Scientist: How does a nanobody grip a largely helical surface where greasy side chains lie among charged ones, which are costly to strip of water?

Colleague: That is the problem posed by this site on OsmC, a bacterial osmotically inducible protein. All structures and binding outcomes here are computed, with no experiment behind them.

Scientist: The target sequence is: MVEIDIRYEGGLHTGARHGPSAATLETDAPRDNEGRGEAFSPTDLLATALGSCMLTVMGIVARRHEWPLEGATAHVEKHMVADPVRRVGRLVVRFEMPSGISEEARKVLERTAHTCPVKESLHPDTRVETTFHWSS

The starting nanobody is: EVQLVESGGGLVQAGGSLRLSCAASGFTGFIIEDGWYRQAPGKQRVVVASIFAAGWTYYANSVKGRFTISRDNAKNTVYLQMNSLKPEDTAVYYCARDESDDSGTLDSWGQGTQVTVSS

Predicted starting complex, target first:
């Protein structure tokens, strides 16, 4: 169980504190939704969580097998839908993957990314699309 | 308490077969990967086979076509079917599980079971 304290600070801005670590983050509503647009929006955090979660589970597997995953990056595009309600409709994740990983290991890592808990927690109609660019 | 218990090891002649079992208990998280590893005398522990959450598998080149990993989720047990055994397969075989929960990632290992393949 993890506790997180969140405070509304006015101007459609929030501050949050992670209980176990005392780490903090802030959110703004996006400018196209009447916000300041100076920090991640709440749905930007959802998109970020997906990219981070996918990299993390790949990291766990890569560490176990001593596959050199350090330096892997993710680029995430968030696409909203409005019908029937405003929500995240599609998340596109593009990975830049390092060298030194065999083709069989690449398949394992790509499949592993899709098992992450954040992906499993998304609305069932949210589409998750991934592409992987492997360095030689 | 999280426990992995291997069984099914023993002495077998080259060309023979063994089936190892790994019974898991006390786990409350999501399984990322179950695997079999082996350590020959004087050598480092190396991966033999893995089975992942959605059921796909990975094999070391030295055992492809001879060994099969499987999982029975109802029994919370992972198996390694070892066919066409060679003296080079002689080692202590360990079961390992990576799991994710609220607290992070848990890495668990069994105590090992000896497999000896005579020529």
């Amino acid at each position: 169980m993890v506790e997180i304290d969140i405070r509304y600070e006015g101007g459609l801005h929030t501050g949050a504190r992670h209980g176990p670590s005392a780490a903090t983050l802030e959110t703004d509503a996006p400018r196209d939704n009447e916000g300041r647009g100076e920090a991640f929006s709440p749905t930007d955090l959802l998109a970020t969580a997906l990219g981070s979660c996918m990299l993390t589970v790949m990291g766990i597997v890569a560490r176990r097998h001593e596959w050199p995953l350090e330096g892997a990056t993710a680029h995430v595009e968030k696409h909203m839908v409005a019908d029937p309600v405003r929500r995240v409709g599609r998340l596109v994740v593009r990975f830049e993957m390092p060298s030194g990983i065999s083709e069989e290991a690449r398949k394992v890592l790509e499949r592993t990314a899709h098992t992450c808990p954040v992906k499993e927690s998304l609305h069932p109609d949210t589409r998750v699309e991934t592409t992987f660019h492997w360095s030689s | 308490e999280v426990q992995l218990v291997e069984s099914g090891g023993g002495l077998v002649q080259a060309g023979g077969s063994l089936r190892l079992s790994c019974a898991a208990s006390g786990f409350t998280g999501f399984i990322i990967e179950d695997g079999w590893y082996r350590q020959a005398p004087g050598k480092q522990r190396v991966v033999v086979a893995s089975i992942f959450a959605a059921g796909w598998t990975y094999y070391a080149n030295s055992v492809k076509g001879r060994f099969t990993i499987s999982r029975d989720n109802a029994k919370n047990t992972v198996y390694l079917q070892m066919n066409s055994l060679k003296p080079e397969d002689t080692a202590v075989y360990y079961c390992a599980r990576d799991e994710s929960d609220d607290s992070g990632t848990l890495d668990s290992w069994g105590q090992g079971t000896q497999v000896t393949v005579s020529s």

Numbering runs sequentially along each chain, without an antibody scheme. What does the binder mutation p.Ser100Phe do in CDR3?

Colleague: It is predicted to improve binding. Serine has no lasting contact, whereas phenylalanine rests against the target's Thr56, Val57 and Pro117, probably shielding this largely nonpolar patch from water. This variant becomes the baseline, the best design so far, on which the next round builds.

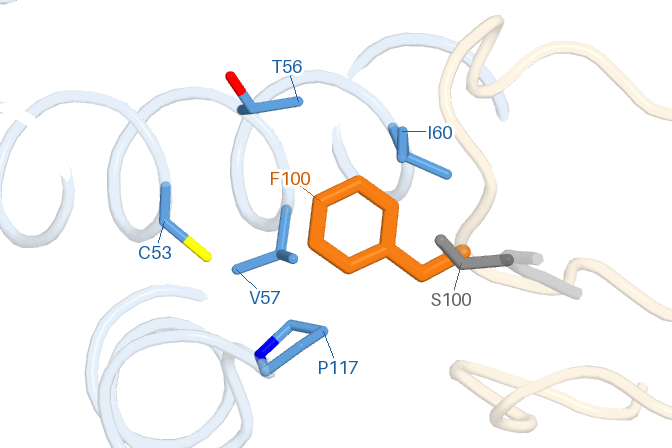
The p.Ser100Phe site, with the old side chain gray, the new one orange, and target Thr56, Val57, Ile60 and Pro117 blue. Dashes in these pictures mark polar contacts in a single prediction; the text goes by what most predictions agree on, which may be fewer bonds.

Scientist: And p.Tyr58Leu, in CDR2?

Colleague: It ranks better and is kept. Tyrosine touches target His65, Trp67, Glu104 and Val108; leucine retains Trp67 and Glu104. Fewer contacts don't explain a gain, though the smaller side chain may fit more comfortably.

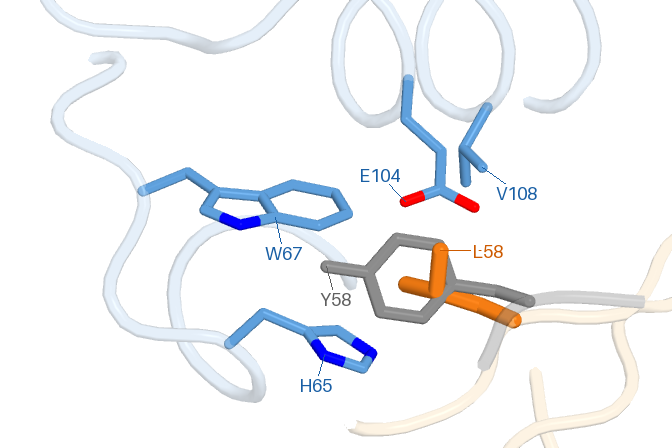
The p.Tyr58Leu site with target His65, Trp67, Glu104 and Val108.

Scientist: What about p.Trp56Phe in the same loop?

Colleague: That variant is more likely to bind, by the model, and becomes the baseline. Tryptophan lies against target Arg111, while phenylalanine also reaches Val108. The smaller ring may settle closer to that helix.

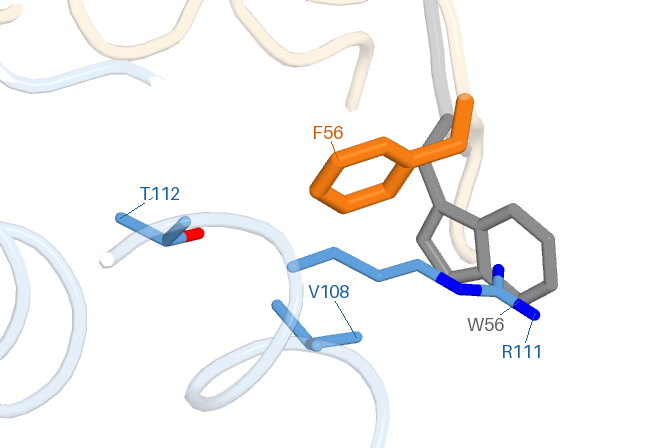
The p.Trp56Phe site with target Val108, Arg111 and Thr112.

Scientist: Back in CDR3, how does p.Asp107Gly fare?

Colleague: It ranks better and is carried forward. Aspartate's salt bridge to target Arg64 disappears, and glycine hardly meets that residue. Meanwhile, binder Leu106 replaces Thr105 against target Ile60. Glycine's flexibility may let the loop offer isoleucine a greasier partner.

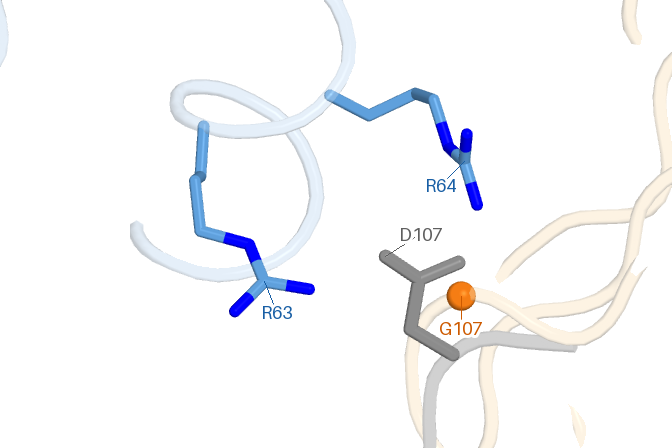
The p.Asp107Gly site with target Arg63 and Arg64.

Scientist: And p.Asp98Val, also in CDR3?

Colleague: It ranks far worse, so the baseline stands. Aspartate touches target Ile60 and forms a salt bridge with Arg64; valine merely leans on Arg64. This charge pair seems to matter much more than the one at binder position 107.

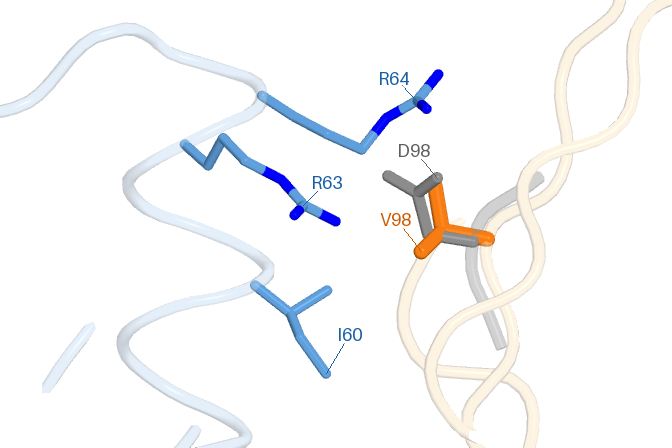
The p.Asp98Val site with target Ile60, Arg63 and Arg64.

Scientist: What happens with p.Phe100Glu?

Colleague: It is predicted to impair binding. The baseline's ring covers target Thr56, Val57, Ile60 and Pro117. Glutamate only grazes the first three, and binder Leu106 leaves Ile60. A charge probably suits this patch poorly.

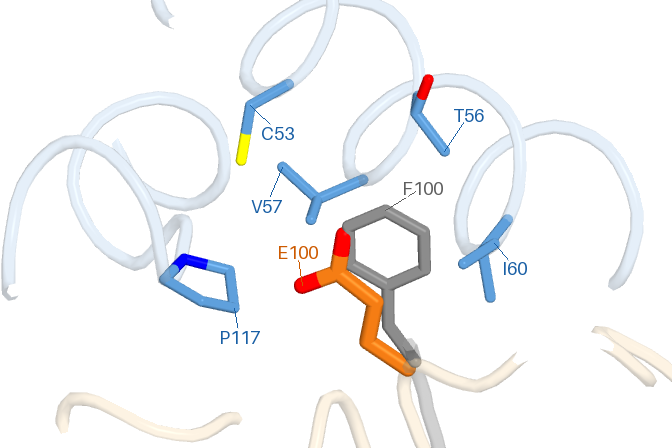
The p.Phe100Glu site with target Thr56, Val57, Ile60 and Pro117.

Scientist: And p.Phe100Thr?

Colleague: It ranks worse than the baseline. Threonine just brushes target Pro117, apparently too short to replace the ring. Binder Ile32 also loses target Val57, and Thr105 takes over from Leu106 against target Ile60.

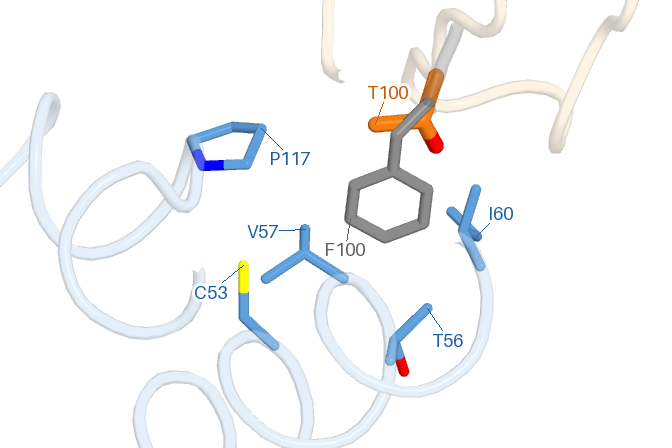
The p.Phe100Thr site with target Thr56, Val57, Ile60 and Pro117.

Scientist: How about p.Phe100His?

Colleague: By the model, that variant is less likely to bind. Histidine meets the same target residues as phenylalanine, so contacts alone give no explanation. Its more polar ring may cost more to bury.

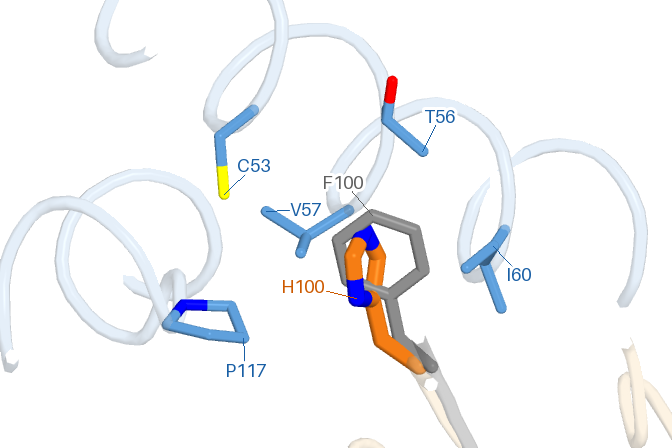
The p.Phe100His site with target Thr56, Val57, Ile60 and Pro117.

Scientist: Further along CDR3, what does p.Leu106Ile do?

Colleague: It ranks worse. Leucine sits against target Ile60, but isoleucine finds no stable partner, perhaps because it branches nearer the backbone. In the binder's framework, Tyr37 loses its hydrogen bond to target Arg64, while Trp109 gains contact with that arginine.

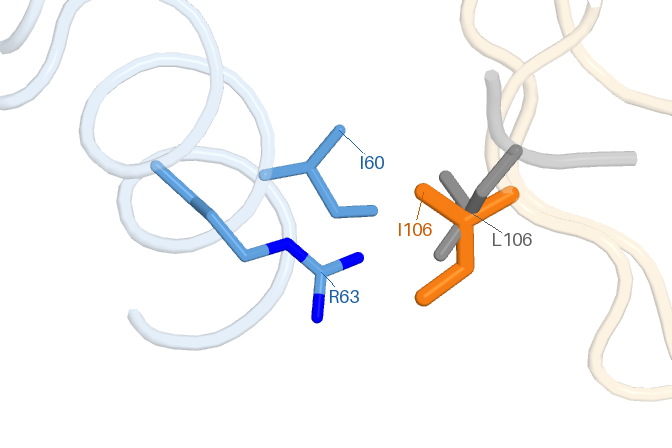
The p.Leu106Ile site with target Ile60 and Arg63.

Scientist: What comes of the round with p.Phe100Ser?

Colleague: Restoring the starting serine is predicted to impair binding. It only skims target Val57, Ile60 and Pro117, which the ring covers, and binder Leu106 loses Ile60. A new contact between binder Val47 and target His65 apparently cannot compensate.

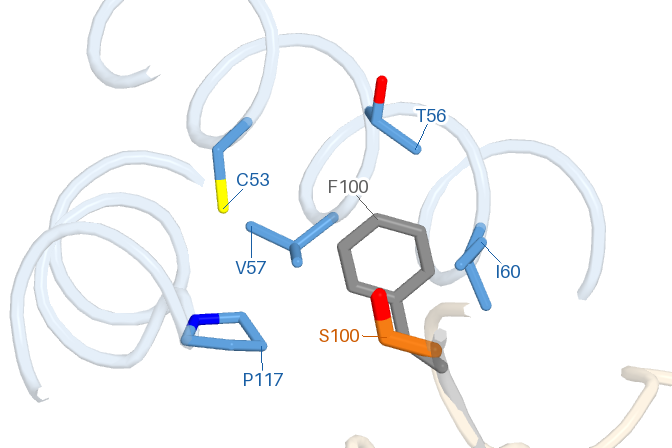
The p.Phe100Ser site with target Thr56, Val57, Ile60 and Pro117.

Scientist: And p.Leu58Tyr, in CDR2?

Colleague: This reversal ranks worse. In the current baseline, leucine touches target Trp67, Glu104 and Val108. Tyrosine trades Val108 for His65, and binder Tyr37 loses its hydrogen bond to target Arg64. Both directions of the swap suggest that leucine fits better.

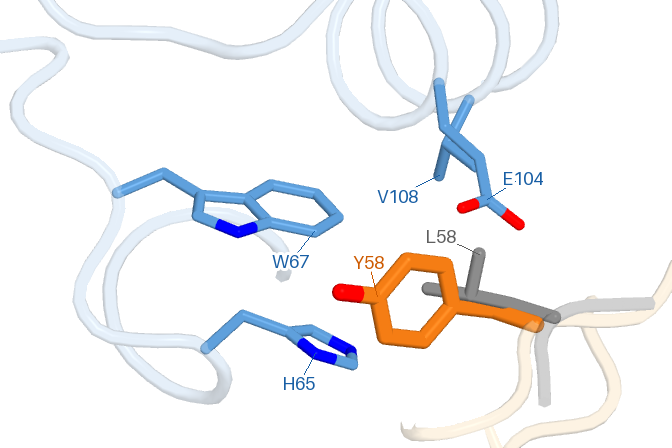
The p.Leu58Tyr site with target His65, Trp67, Glu104 and Val108.

Scientist: Where does p.Gly107Glu land?

Colleague: It is less likely to bind than the baseline, by the model. Unlike glycine, glutamate lies against target Arg64 and forms a salt bridge. However, binder Phe100 loses target Val57, and Thr105 replaces Leu106 against target Ile60. Both acids tried here seem to buy their salt bridge at the expense of the loop's nonpolar contacts.

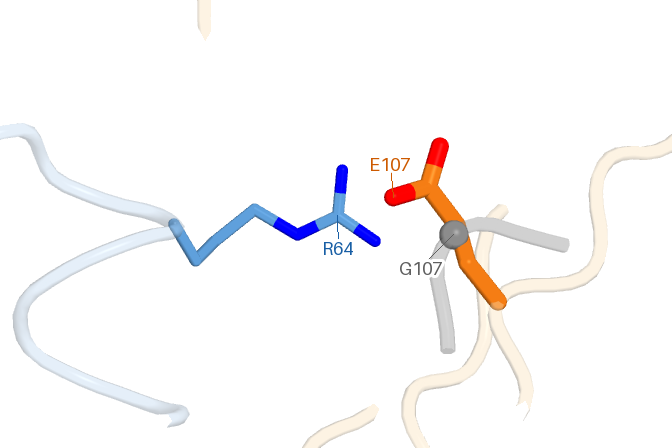
The p.Gly107Glu site with target Arg64.

Scientist: In CDR1, what about p.Glu33Leu?

Colleague: It is predicted to impair binding severely. Glutamate touches and hydrogen-bonds to target His65; leucine instead meets Arg64, from which binder Tyr37 disengages. Binder Val47 and Phe52 now touch His65, and Ser50 hydrogen-bonds to it, but these appear to be poor substitutes for the original polar arrangement.

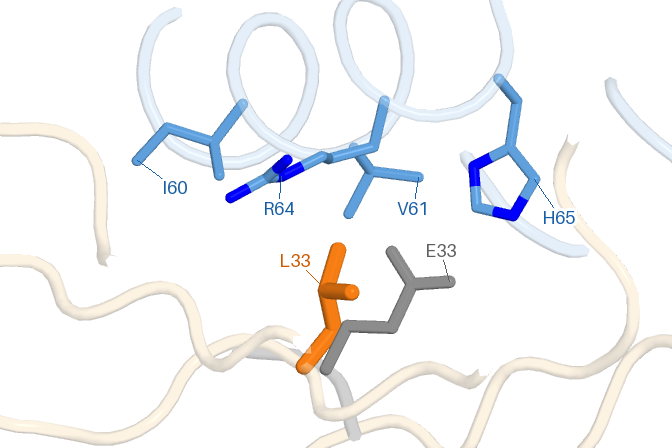
The p.Glu33Leu site with target Ile60, Val61, Arg64 and His65.

Scientist: And p.Ser50Tyr, in CDR2?

Colleague: It ranks far worse. Serine sits just within reach of target His65, whereas the tyrosine variant has no reliable predicted placement on the target. Crowding by the ring is plausible, but there are no contacts to confirm it.

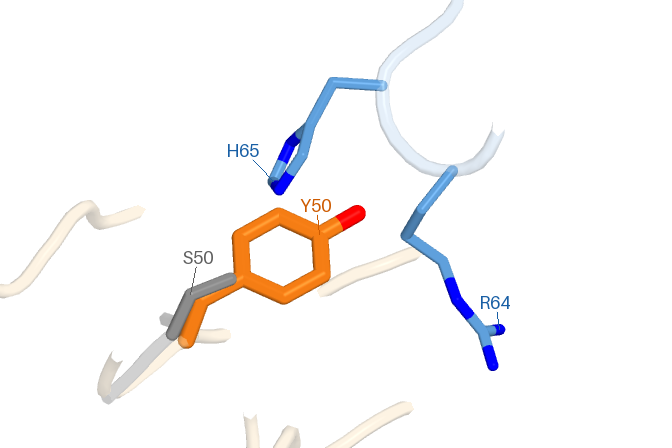
The p.Ser50Tyr site with target Arg64 and His65.

Scientist: What does p.Asp98Trp do in CDR3?

Colleague: The nanobody becomes far less likely to bind, by the model, and no trustworthy arrangement of the complex emerges. Tryptophan, like valine, cannot reproduce aspartate's salt bridge to target Arg64. The missing charge is a likely common cause, and bulk near target Ile60 may add to it.

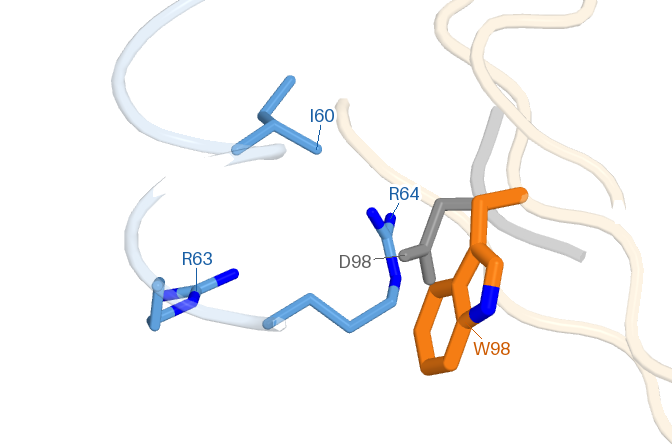
The p.Asp98Trp site with target Ile60, Arg63 and Arg64.

Scientist: Which variant leads overall?

Colleague: The one combining p.Trp56Phe, p.Tyr58Leu, p.Ser100Phe and p.Asp107Gly. It ranks far better than the start, with moderate confidence in its predicted interface.

Its sequence is: EVQLVESGGGLVQAGGSLRLSCAASGFTGFIIEDGWYRQAPGKQRVVVASIFAAGFTLYANSVKGRFTISRDNAKNTVYLQMNSLKPEDTAVYYCARDEFDDSGTLGSWGQGTQVTVSS

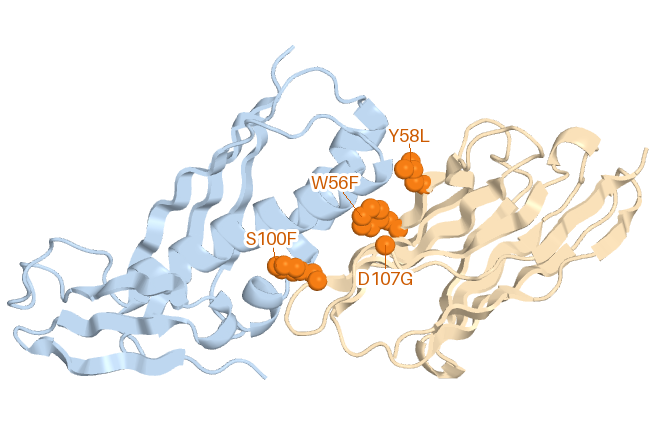
The whole final complex, with the target pale blue, the binder pale orange, and side chains that differ from the start as orange spheres.

Scientist: So what does this target want from a binder?

Colleague: The predictions favor well-fitted nonpolar side chains on two patches. Binder Phe100 covers target Thr56, Val57, Ile60 and Pro117, with Leu106 joining it on Ile60, perhaps helped by a flexible Gly107. Binder Phe56 and Leu58, each preferred to a larger aromatic, cover the area around target Trp67, Val108 and Arg111.

They also favor specific polar partners: binder Asp98 for target Arg64, and binder Glu33 for target His65. They argue against hydrophobic replacements for those acids, tyrosine at binder position 50, small or polar residues at 100, isoleucine at 106, and an acid at 107, even though it adds a salt bridge.